Fitting a minibinder to the helices of a MazG domain

A protein surface made of helices poses a problem of both shape and polarity. Leucines and isoleucines offer hydrophobic area to bury, but a partner must follow their contours while also accommodating the polar and charged groups among them. Here that surface belonged to a MazG nucleotide pyrophosphohydrolase domain-containing protein from Gammaproteobacteria, and the partner was a 72-residue minibinder. All structures and all gains or losses in binding were computed, not measured.

Target sequence: MSTPKPIQWYNLLPHPEHLAKMATEDVDAAARTAECKADTICFGIAAIGNLLANTADAGELSDSTARDLGWLLESLGQLTANLTDVQRATKSEMRSRKEKALQADTSEG

Starting binder sequence: EDVFEWLRRQGARNPENAREVAELFLFALAYESGVDFEFPDPDELEDMDFEDLMALLERLLRELRRRRERRQ

Computed backbone of the complex, before any changes:
């Protein structure tokens, strides 16, 4: 039995040419997913900071844990930049579709 | 102490923040892997207990460490 592929990965990093081929519902879902994930990262950075500060303050922060948290922060920074690009690209695509619909209505009318 | 043992200890003390950090690791790994991995959606993640989440994280984090070592 094959399991369905997770849609989140595909919606997080859509290629611009793929956006133009996607149904409007899917473009909108990608925009919402990107916004939601970016918000989650922002709140999660607060959680990382809280746990890190408390661990270091207690003298419990190992080099290995600090390295992995550092890697996590690096990856989240890169991901956040890409999520911002996704938000920008999806908004531009939705705007383009709205403009084309308005042009079609005007021409017919 | 590795980040796993650290996260489990944080789970006993501050379960909400510990779970959030564990989920961020999974999210970062999904992004770094860029694969057709069977990654739980948000609703499935909410239904996983912490031990299930940590088991998944342990498997995936080893893969991410390998990728980082190869790039160096």
């Amino acid at each position: 039995m094959s399991t369905p592929k997770p849609i989140q990965w595909y919606n997080l990093l859509p290629h611009p040419e793929h956006l133009a081929k996607m149904a409007t519902e899917d473009v909108d879902a990608a925009a919402r997913t990107a916004e939601c994930k970016a918000d989650t990262i922002c709140f999660g950075i607060a959680a990382i900071g809280n746990l890190l500060a408390n661990t270091a303050d207690a003298g419990e922060l190992s080099d290995s844990t600090a390295r992995d948290l550092g890697w996590l922060l690096e990856s989240l920074g890169q991901l956040t930049a890409n999520l911002t690009d996704v938000q920008r690209a999806t908004k531009s695509e939705m705007r383009s579709r709205k403009e084309k619909a308005l042009q079609a209505d005007t021409s017919e009318g | 102490e590795d980040v796993f043992e650290w996260l489990r200890r944080q789970g006993a003390r501050n379960p909400e923040n510990a779970r959030e950090v564990a989920e961020l690791f999974l999210f970062a790994l999904a992004y770094e892997s860029g694969v057709d991995f069977e990654f739980p959606d948000p609703d499935e993640l909410e239904d996983m207990d912490f031990e299930d989440l940590m088991a998944l994280l342990e498997r995936l984090l080893r893969e991410l460490r390998r990728r980082r070592e190869r790039r160096q």

In the starting model, the binder's first helix laid W6 against target L51, T65 and L69. Its second helix ran along the site, presenting V21, L24, F25, F27 and Y31, while its fourth reached target W71. Each round modified the current lead, initially this design, and was compared with it. Residues below are the binder's unless marked as the target's.

Round 1 made the replacements V3->N/A28->F/D36->E, and predicted affinity was far lower. V3 had rested against target T65 and D68, A28 had met target W71, and D36 had no stable partner. The variant could not be placed reliably. A phenyl ring may have crowded the space that suited alanine, although making position 3 polar could also have hurt.

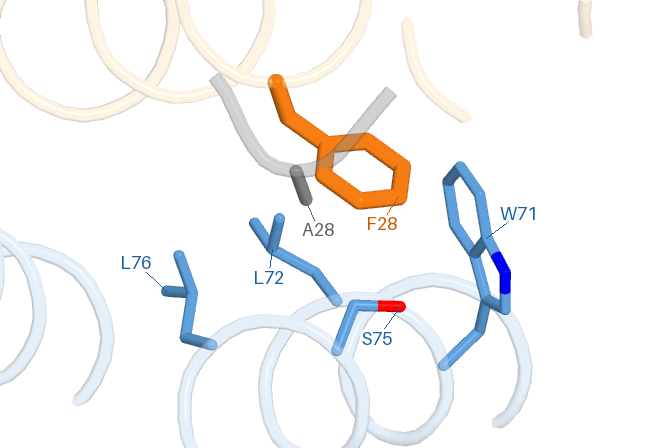
A28->F beside target W71, L72, S75 and L76, with the old side chain gray, the new one orange and target residues blue. The close-ups each come from a single predicted structure, whose polar contacts are dashed; only those that persist from model to model count as bonds in the text.

In round 2, N17->L/Y31->W/L64->I came out behind in the prediction. Leucine kept the packing of N17 against target A47 and L51 but could not hydrogen-bond to target N50. Tryptophan still met target L79, yet lacked the tyrosine's bond to target N82, and I64 lost target W71. Giving up those polar interactions plausibly contributed to the decline.

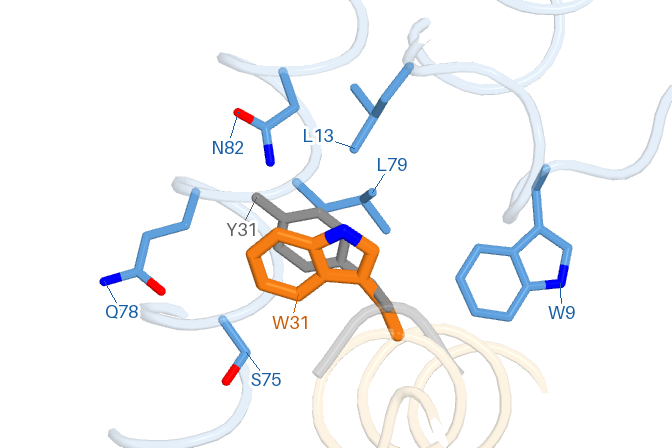
Y31->W among target W9, L13, Q78, L79 and N82.

Round 3, D2->H/W6->V/E20->L/F39->L, was inferior by the score. Valine retained contact with target L51 and T55 but lost the indole's hydrogen bond and its reach to target T65 and L69. Nearby, E1 lost its backbone hydrogen bonds and R13 its salt bridge to target E60. L20 added packing on target F43 and G44, apparently too little to compensate, while positions 2 and 39 remained marginal.

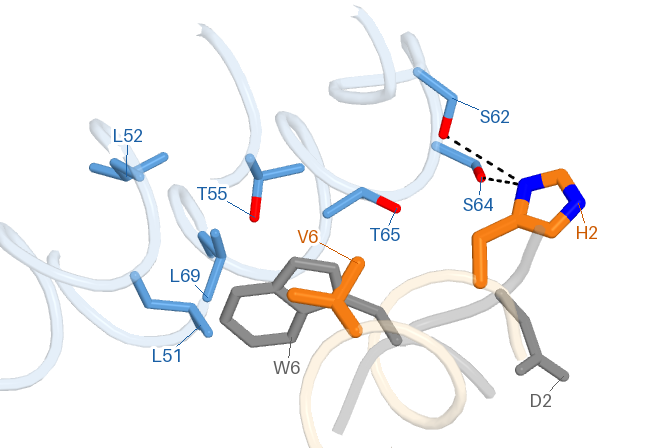
W6->V and D2->H near target L51, T55, S62, T65 and L69.

With E1->L/L24->R/F25->V/F27->L in round 4, predicted affinity fell sharply. No dependable arrangement of the complex emerged. L24 had been surrounded by target I41, G44, I48, L72 and L76, where a charged arginine would find little to replace its water. That made it the likeliest cause, though the other replacements were not tested apart from it.

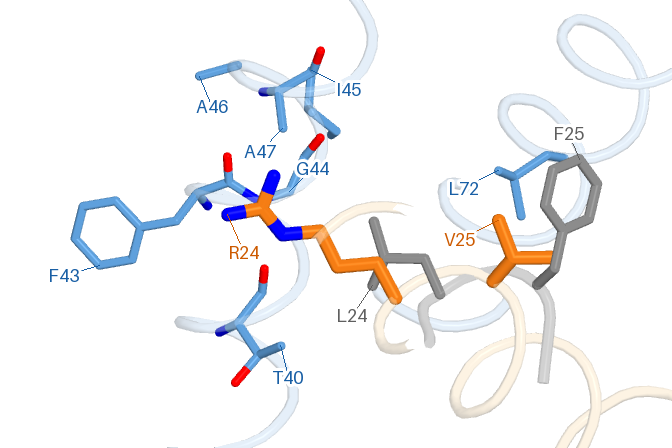
L24->R and F25->V, overlaid on the earlier pose, near target T40, G44, A47 and L72.

Round 5 tried Q10->M/F25->Y/D36->S/L64->Q and gave lower predicted affinity. F25 had spanned target D68, L69, W71 and L72, whereas tyrosine kept only the last of these. Q64 lost target W71, and the salt bridge from R68 to target E74 disappeared. M10 met target L51 as glutamine had, and S36 stayed unengaged. Several losses coincided, so none could be singled out.

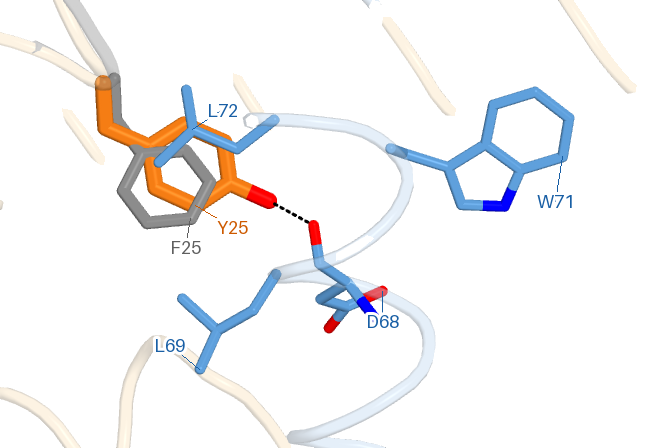
F25->Y beside target D68, L69, W71 and L72.

For F25->Y/V35->I/D36->S, in round 6, the prediction was essentially unchanged, and the current lead was retained. Tyrosine again packed only on target L72, and L64 and R68 no longer packed on target W71. I35 and S36 merely grazed target Y10. Since two replacements were shared with round 5, that earlier decline more likely involved M10 or Q64.

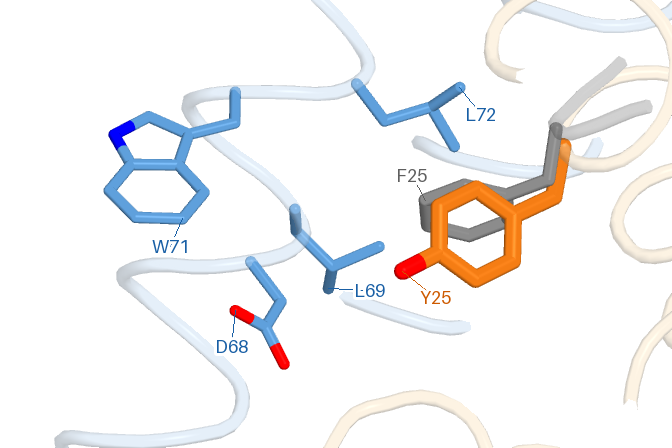
F25->Y in this variant, with target D68, L69, W71 and L72.

Round 7 combined R13->K/N14->D/F25->Y/G34->T, which was inferior by the score. Lysine preserved the salt bridge to target E60, T34 found no partner, and Y25 added a hydrogen bond to the backbone of target D68. D14 still lay against target L51. A charge beside that leucine may have been costly, but the contacts did not settle the cause.

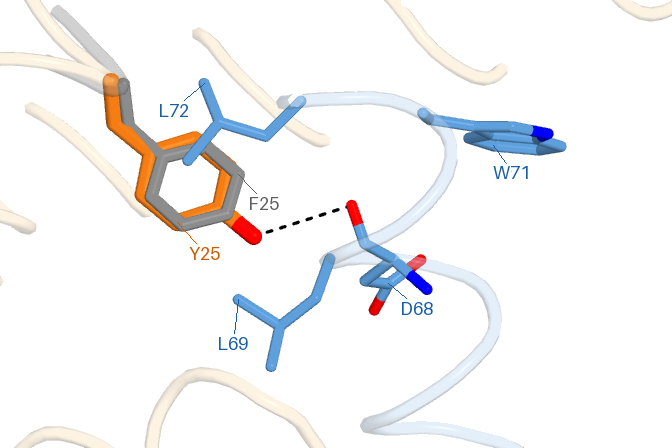
F25->Y with target D68, L69, W71 and L72 around it.

The variant of round 8, L24->F/E32->M/F37->M/R68->P, came out far behind in the prediction. Its position on the target was uncertain. Phenylalanine may have been too bulky opposite target G44. Methionine also could not reproduce the hydrogen bond from E32 to target S75, and proline risked distorting the fourth helix, where R68 had engaged target W71 and E74.

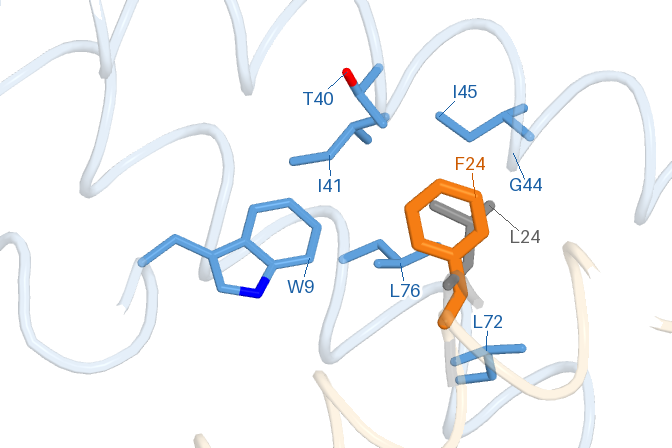
L24->F among target T40, I41, G44, L72 and L76.

Round 9 introduced F25->V/E38->Q/P40->T/L64->V, leaving predicted affinity about level and the current lead in place. V25 held only target L72, V64 lost target W71, and Q38 moved from target T3 to P6, with T40 barely involved. Meanwhile E1 gained hydrogen bonds around target S64 and T65. An aromatic ring at position 25 thus seemed dispensable, which strengthened the case against R24 in round 4.

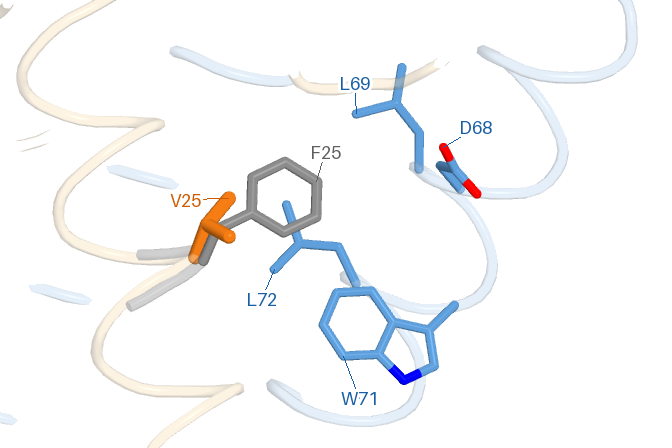
F25->V facing target D68, L69, W71 and L72.

In round 10, F27->L/D41->G/R65->E gave higher predicted affinity and became the current lead. F27 had packed only on target K37, while leucine also reached target W9, I41 and L79. G41 made no lasting contact, E65 gave up the salt bridge to target D68, and L64 and R68 lost their contacts as well. A better fit for branched leucine was a plausible explanation, although it was not isolated, and the fourth helix's contacts appeared expendable.

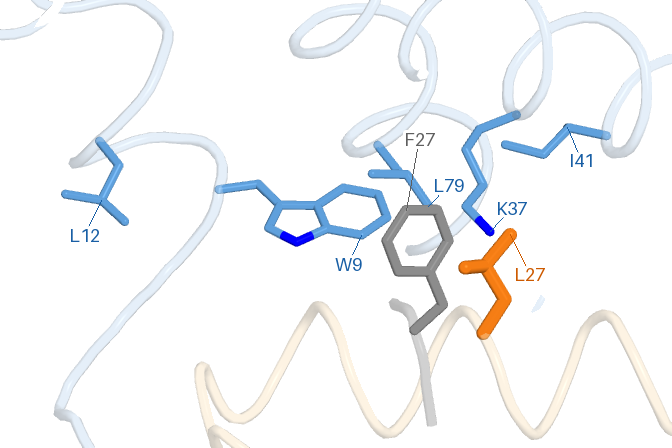
F27->L among target W9, L12, K37, I41 and L79.

Round 11, V3->P/L7->M/N17->K/L24->F, was greatly inferior by the score. The modelling yielded no trustworthy complex. Enlarging position 24 had now twice put phenylalanine into a badly weakened prediction, consistent with crowding near target G44. However, lysine also replaced the amide that bonded to target N50, and proline altered the backbone beside target D68 and L69.

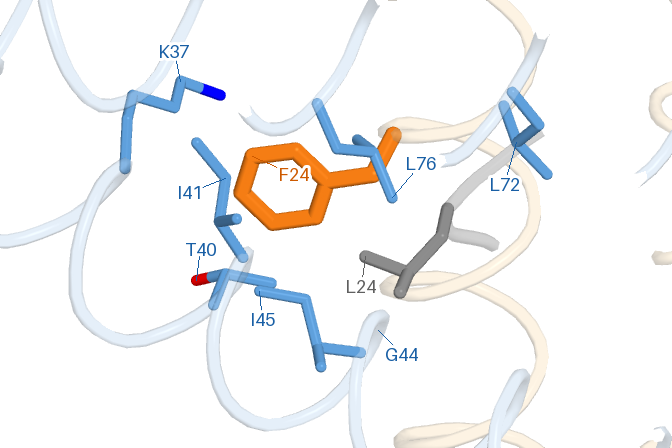
L24->F with target T40, I41, G44, I45 and L76.

Predicted affinity was much lower for L7->Y/L29->K/R67->K in round 12. Again the binder had no well-defined placement. Of the original residues, only L29 had a stable partner, target W71. Exchanging leucines for a larger ring and a charge might have disturbed the binder's own packing, but the interface contacts explained little.

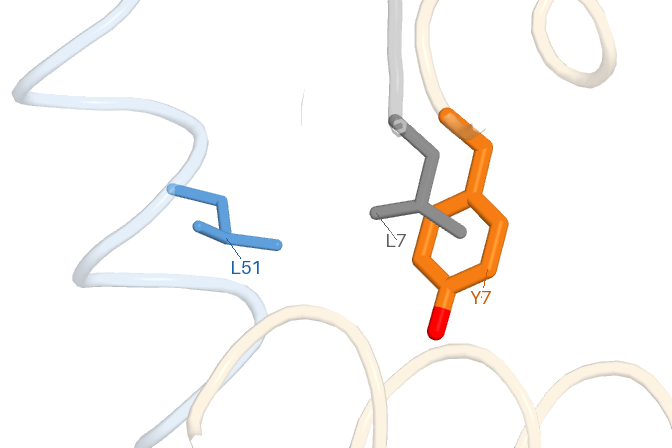
L7->Y near target L51.

Round 13 tested R9->M/Y31->M/E32->L, which finished far behind in the prediction. M9 lost the arginine's salt bridge to target E60. M31 packed on target W9 and L79 without bonding to target N82, and L32 touched target S75 without bonding to it. Every replacement had removed a polar interaction, suggesting that nonpolar contact was a poor substitute, though the individual costs were unknown.

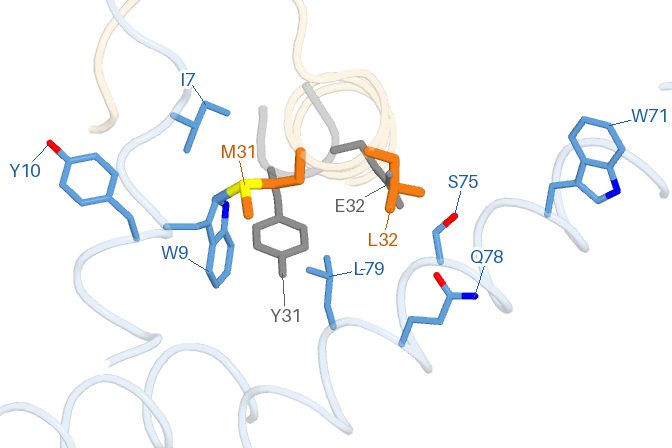
Y31->M and E32->L near target W9, W71, S75 and L79.

In round 14, V3->N/N14->L/S33->Q/G34->Q lowered predicted affinity steeply. No credible binding geometry was found. In the current lead, N14 hydrogen-bonded to target N50, which leucine could not do, and V3 packed on target T65, D68 and L69, a role less suited to asparagine. Positions 33 and 34 had no regular target partners, though losing glycine could have strained the loop.

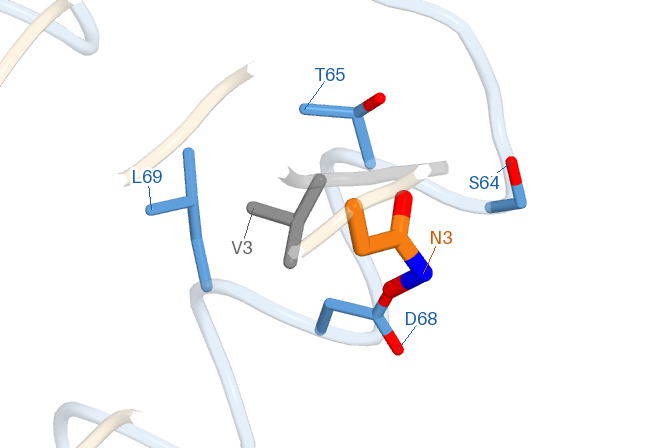
V3->N beside target S64, T65, D68 and L69.

Round 15 brought V3->Y/N17->S/R67->V, and the variant was roughly tied by the score, so it was not carried forward. Serine preserved both the packing on target A47 and L51 and the hydrogen bond to target N50. Y3 packed only on target D68, and V67 stayed clear of the interface. Position 17 apparently accepted another small polar residue.

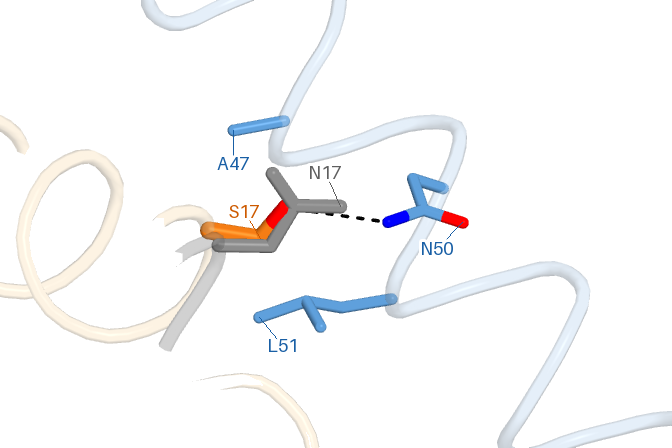
N17->S next to target A47, N50 and L51.

A18->T/V21->I/F25->L, in round 16, came out a long way behind in the prediction. The complex could not be modelled with confidence. A18 had only brushed target L51, while V21 already sat against target A47, I48 and L51. Because position 25 had tolerated tyrosine and valine, added bulk at 18 and 21 seemed the likelier problem, perhaps holding the helices apart.

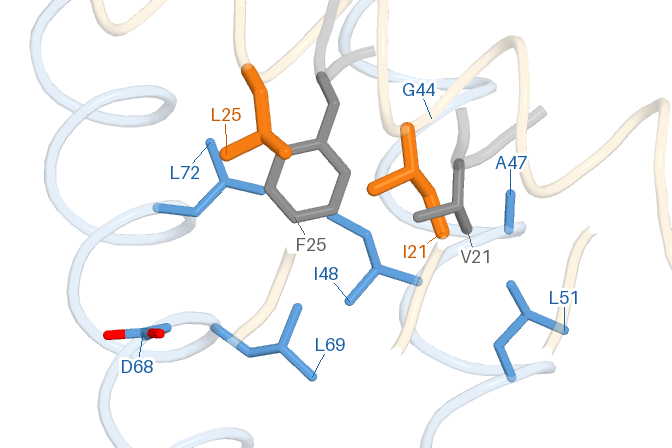
V21->I and F25->L near target A47, I48, L51, L69 and L72.

Round 17 made N14->L/N17->M/V21->I/G34->A, with far lower predicted affinity. Neither L14 nor M17 could hydrogen-bond to target N50. Despite being larger than valine, I21 kept only target I48, which L24 no longer reached. R13 also lost target E60, and A34 contributed no contact. Lost polar anchoring and a poorer fit at position 21 may have acted together.

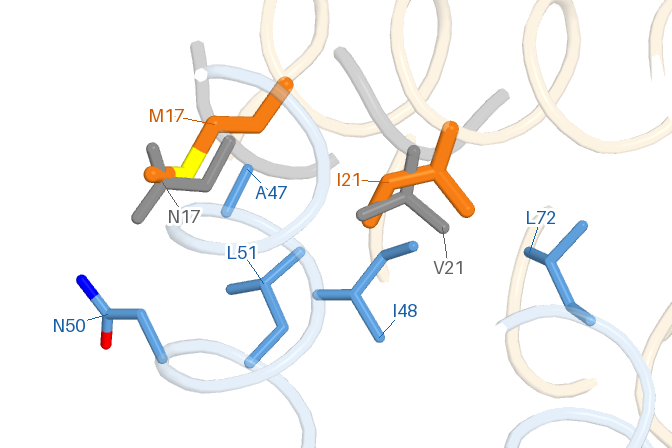
N17->M and V21->I beside target A47, I48, N50 and L51.

In round 18, E20->Q/V21->A/L24->A/A30->E was superior by the score and became the current lead. The binder shifted on the target. A21 made only glancing contact, and A24 kept just target G44 and L76. Q20 packed on target F43 instead of A47, and E30 formed a new salt bridge with target K37. The backbone at E1 and V3 gained hydrogen bonds, although F25 lost target L69 and L27 lost target W9. Smaller side chains may have let the second helix settle more comfortably, but their effect could not be separated from those of Q20 and E30.

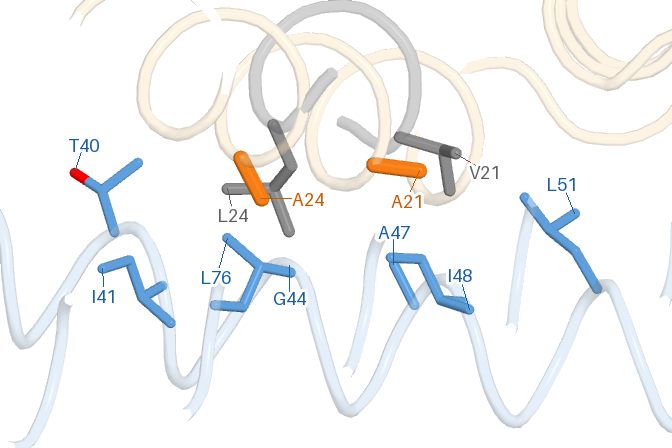
L24->A and V21->A facing target G44, A47, I48, L51 and L76.

Round 19 applied V3->P/N14->L/R71->A, and predicted affinity dropped heavily. The binder's placement became unreliable. Proline has no backbone NH and may have disrupted the hydrogen bond from position 3 to target D68, while leucine again removed an amide partner for target N50. R71 had been outside the interface, making it the least likely cause.

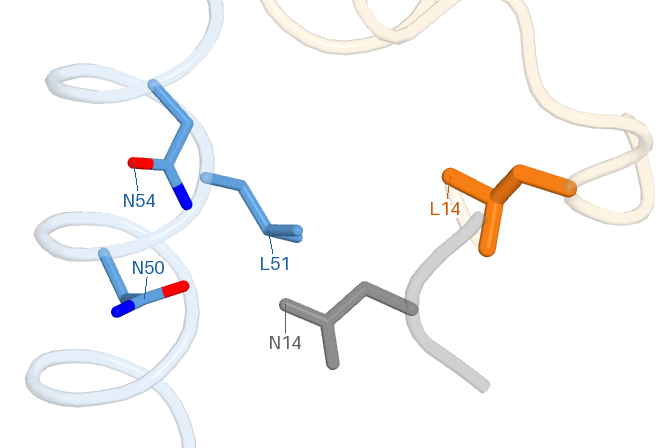
N14->L, overlaid on the earlier pose, near target N50, L51 and N54.

The best design overall was that of round 18, carrying E20->Q/V21->A/L24->A/F27->L/A30->E/D41->G/R65->E. It came out far ahead of the starting design in the prediction, with a confidently modelled interface.

Final binder sequence: EDVFEWLRRQGARNPENARQAAEAFLLALEYESGVDFEFPGPDELEDMDFEDLMALLERLLRELERRRERRQ

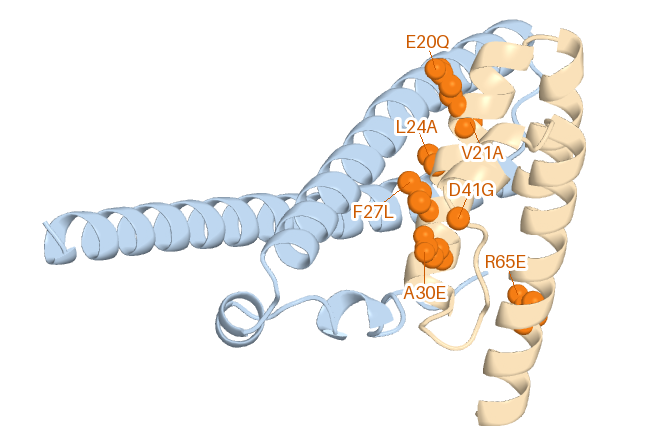
The final complex, with the target pale blue, the binder pale orange and side chains changed from the start as orange spheres.

The predictions favored a binder whose first two helices carried the interface, with small side chains at the center. Alanines at 21 and 24 suited the stretch around target G44, whereas every variant with added bulk or charge there fared far worse. Around them, the preferred design had W6 over target L51 and L69, V3 against target D68 and L69, Q20 on target F43 and leucine at 27 beside target K37 and T40. Position 25, on target L72, was more permissive, and contacts from the fourth helix seemed unnecessary.

The predictions also favored specific polar partners: basic residues at 9 and 13 for target E60, asparagine at 14 and asparagine or serine at 17 for target N50, glutamate at 30 for target K37, and tyrosine at 31 to pack on target L79 while bonding to target N82. With the caution that replacements were always tested in groups, they argued against proline or asparagine at 3, against crowding the center, and against trading these polar groups for hydrophobic ones.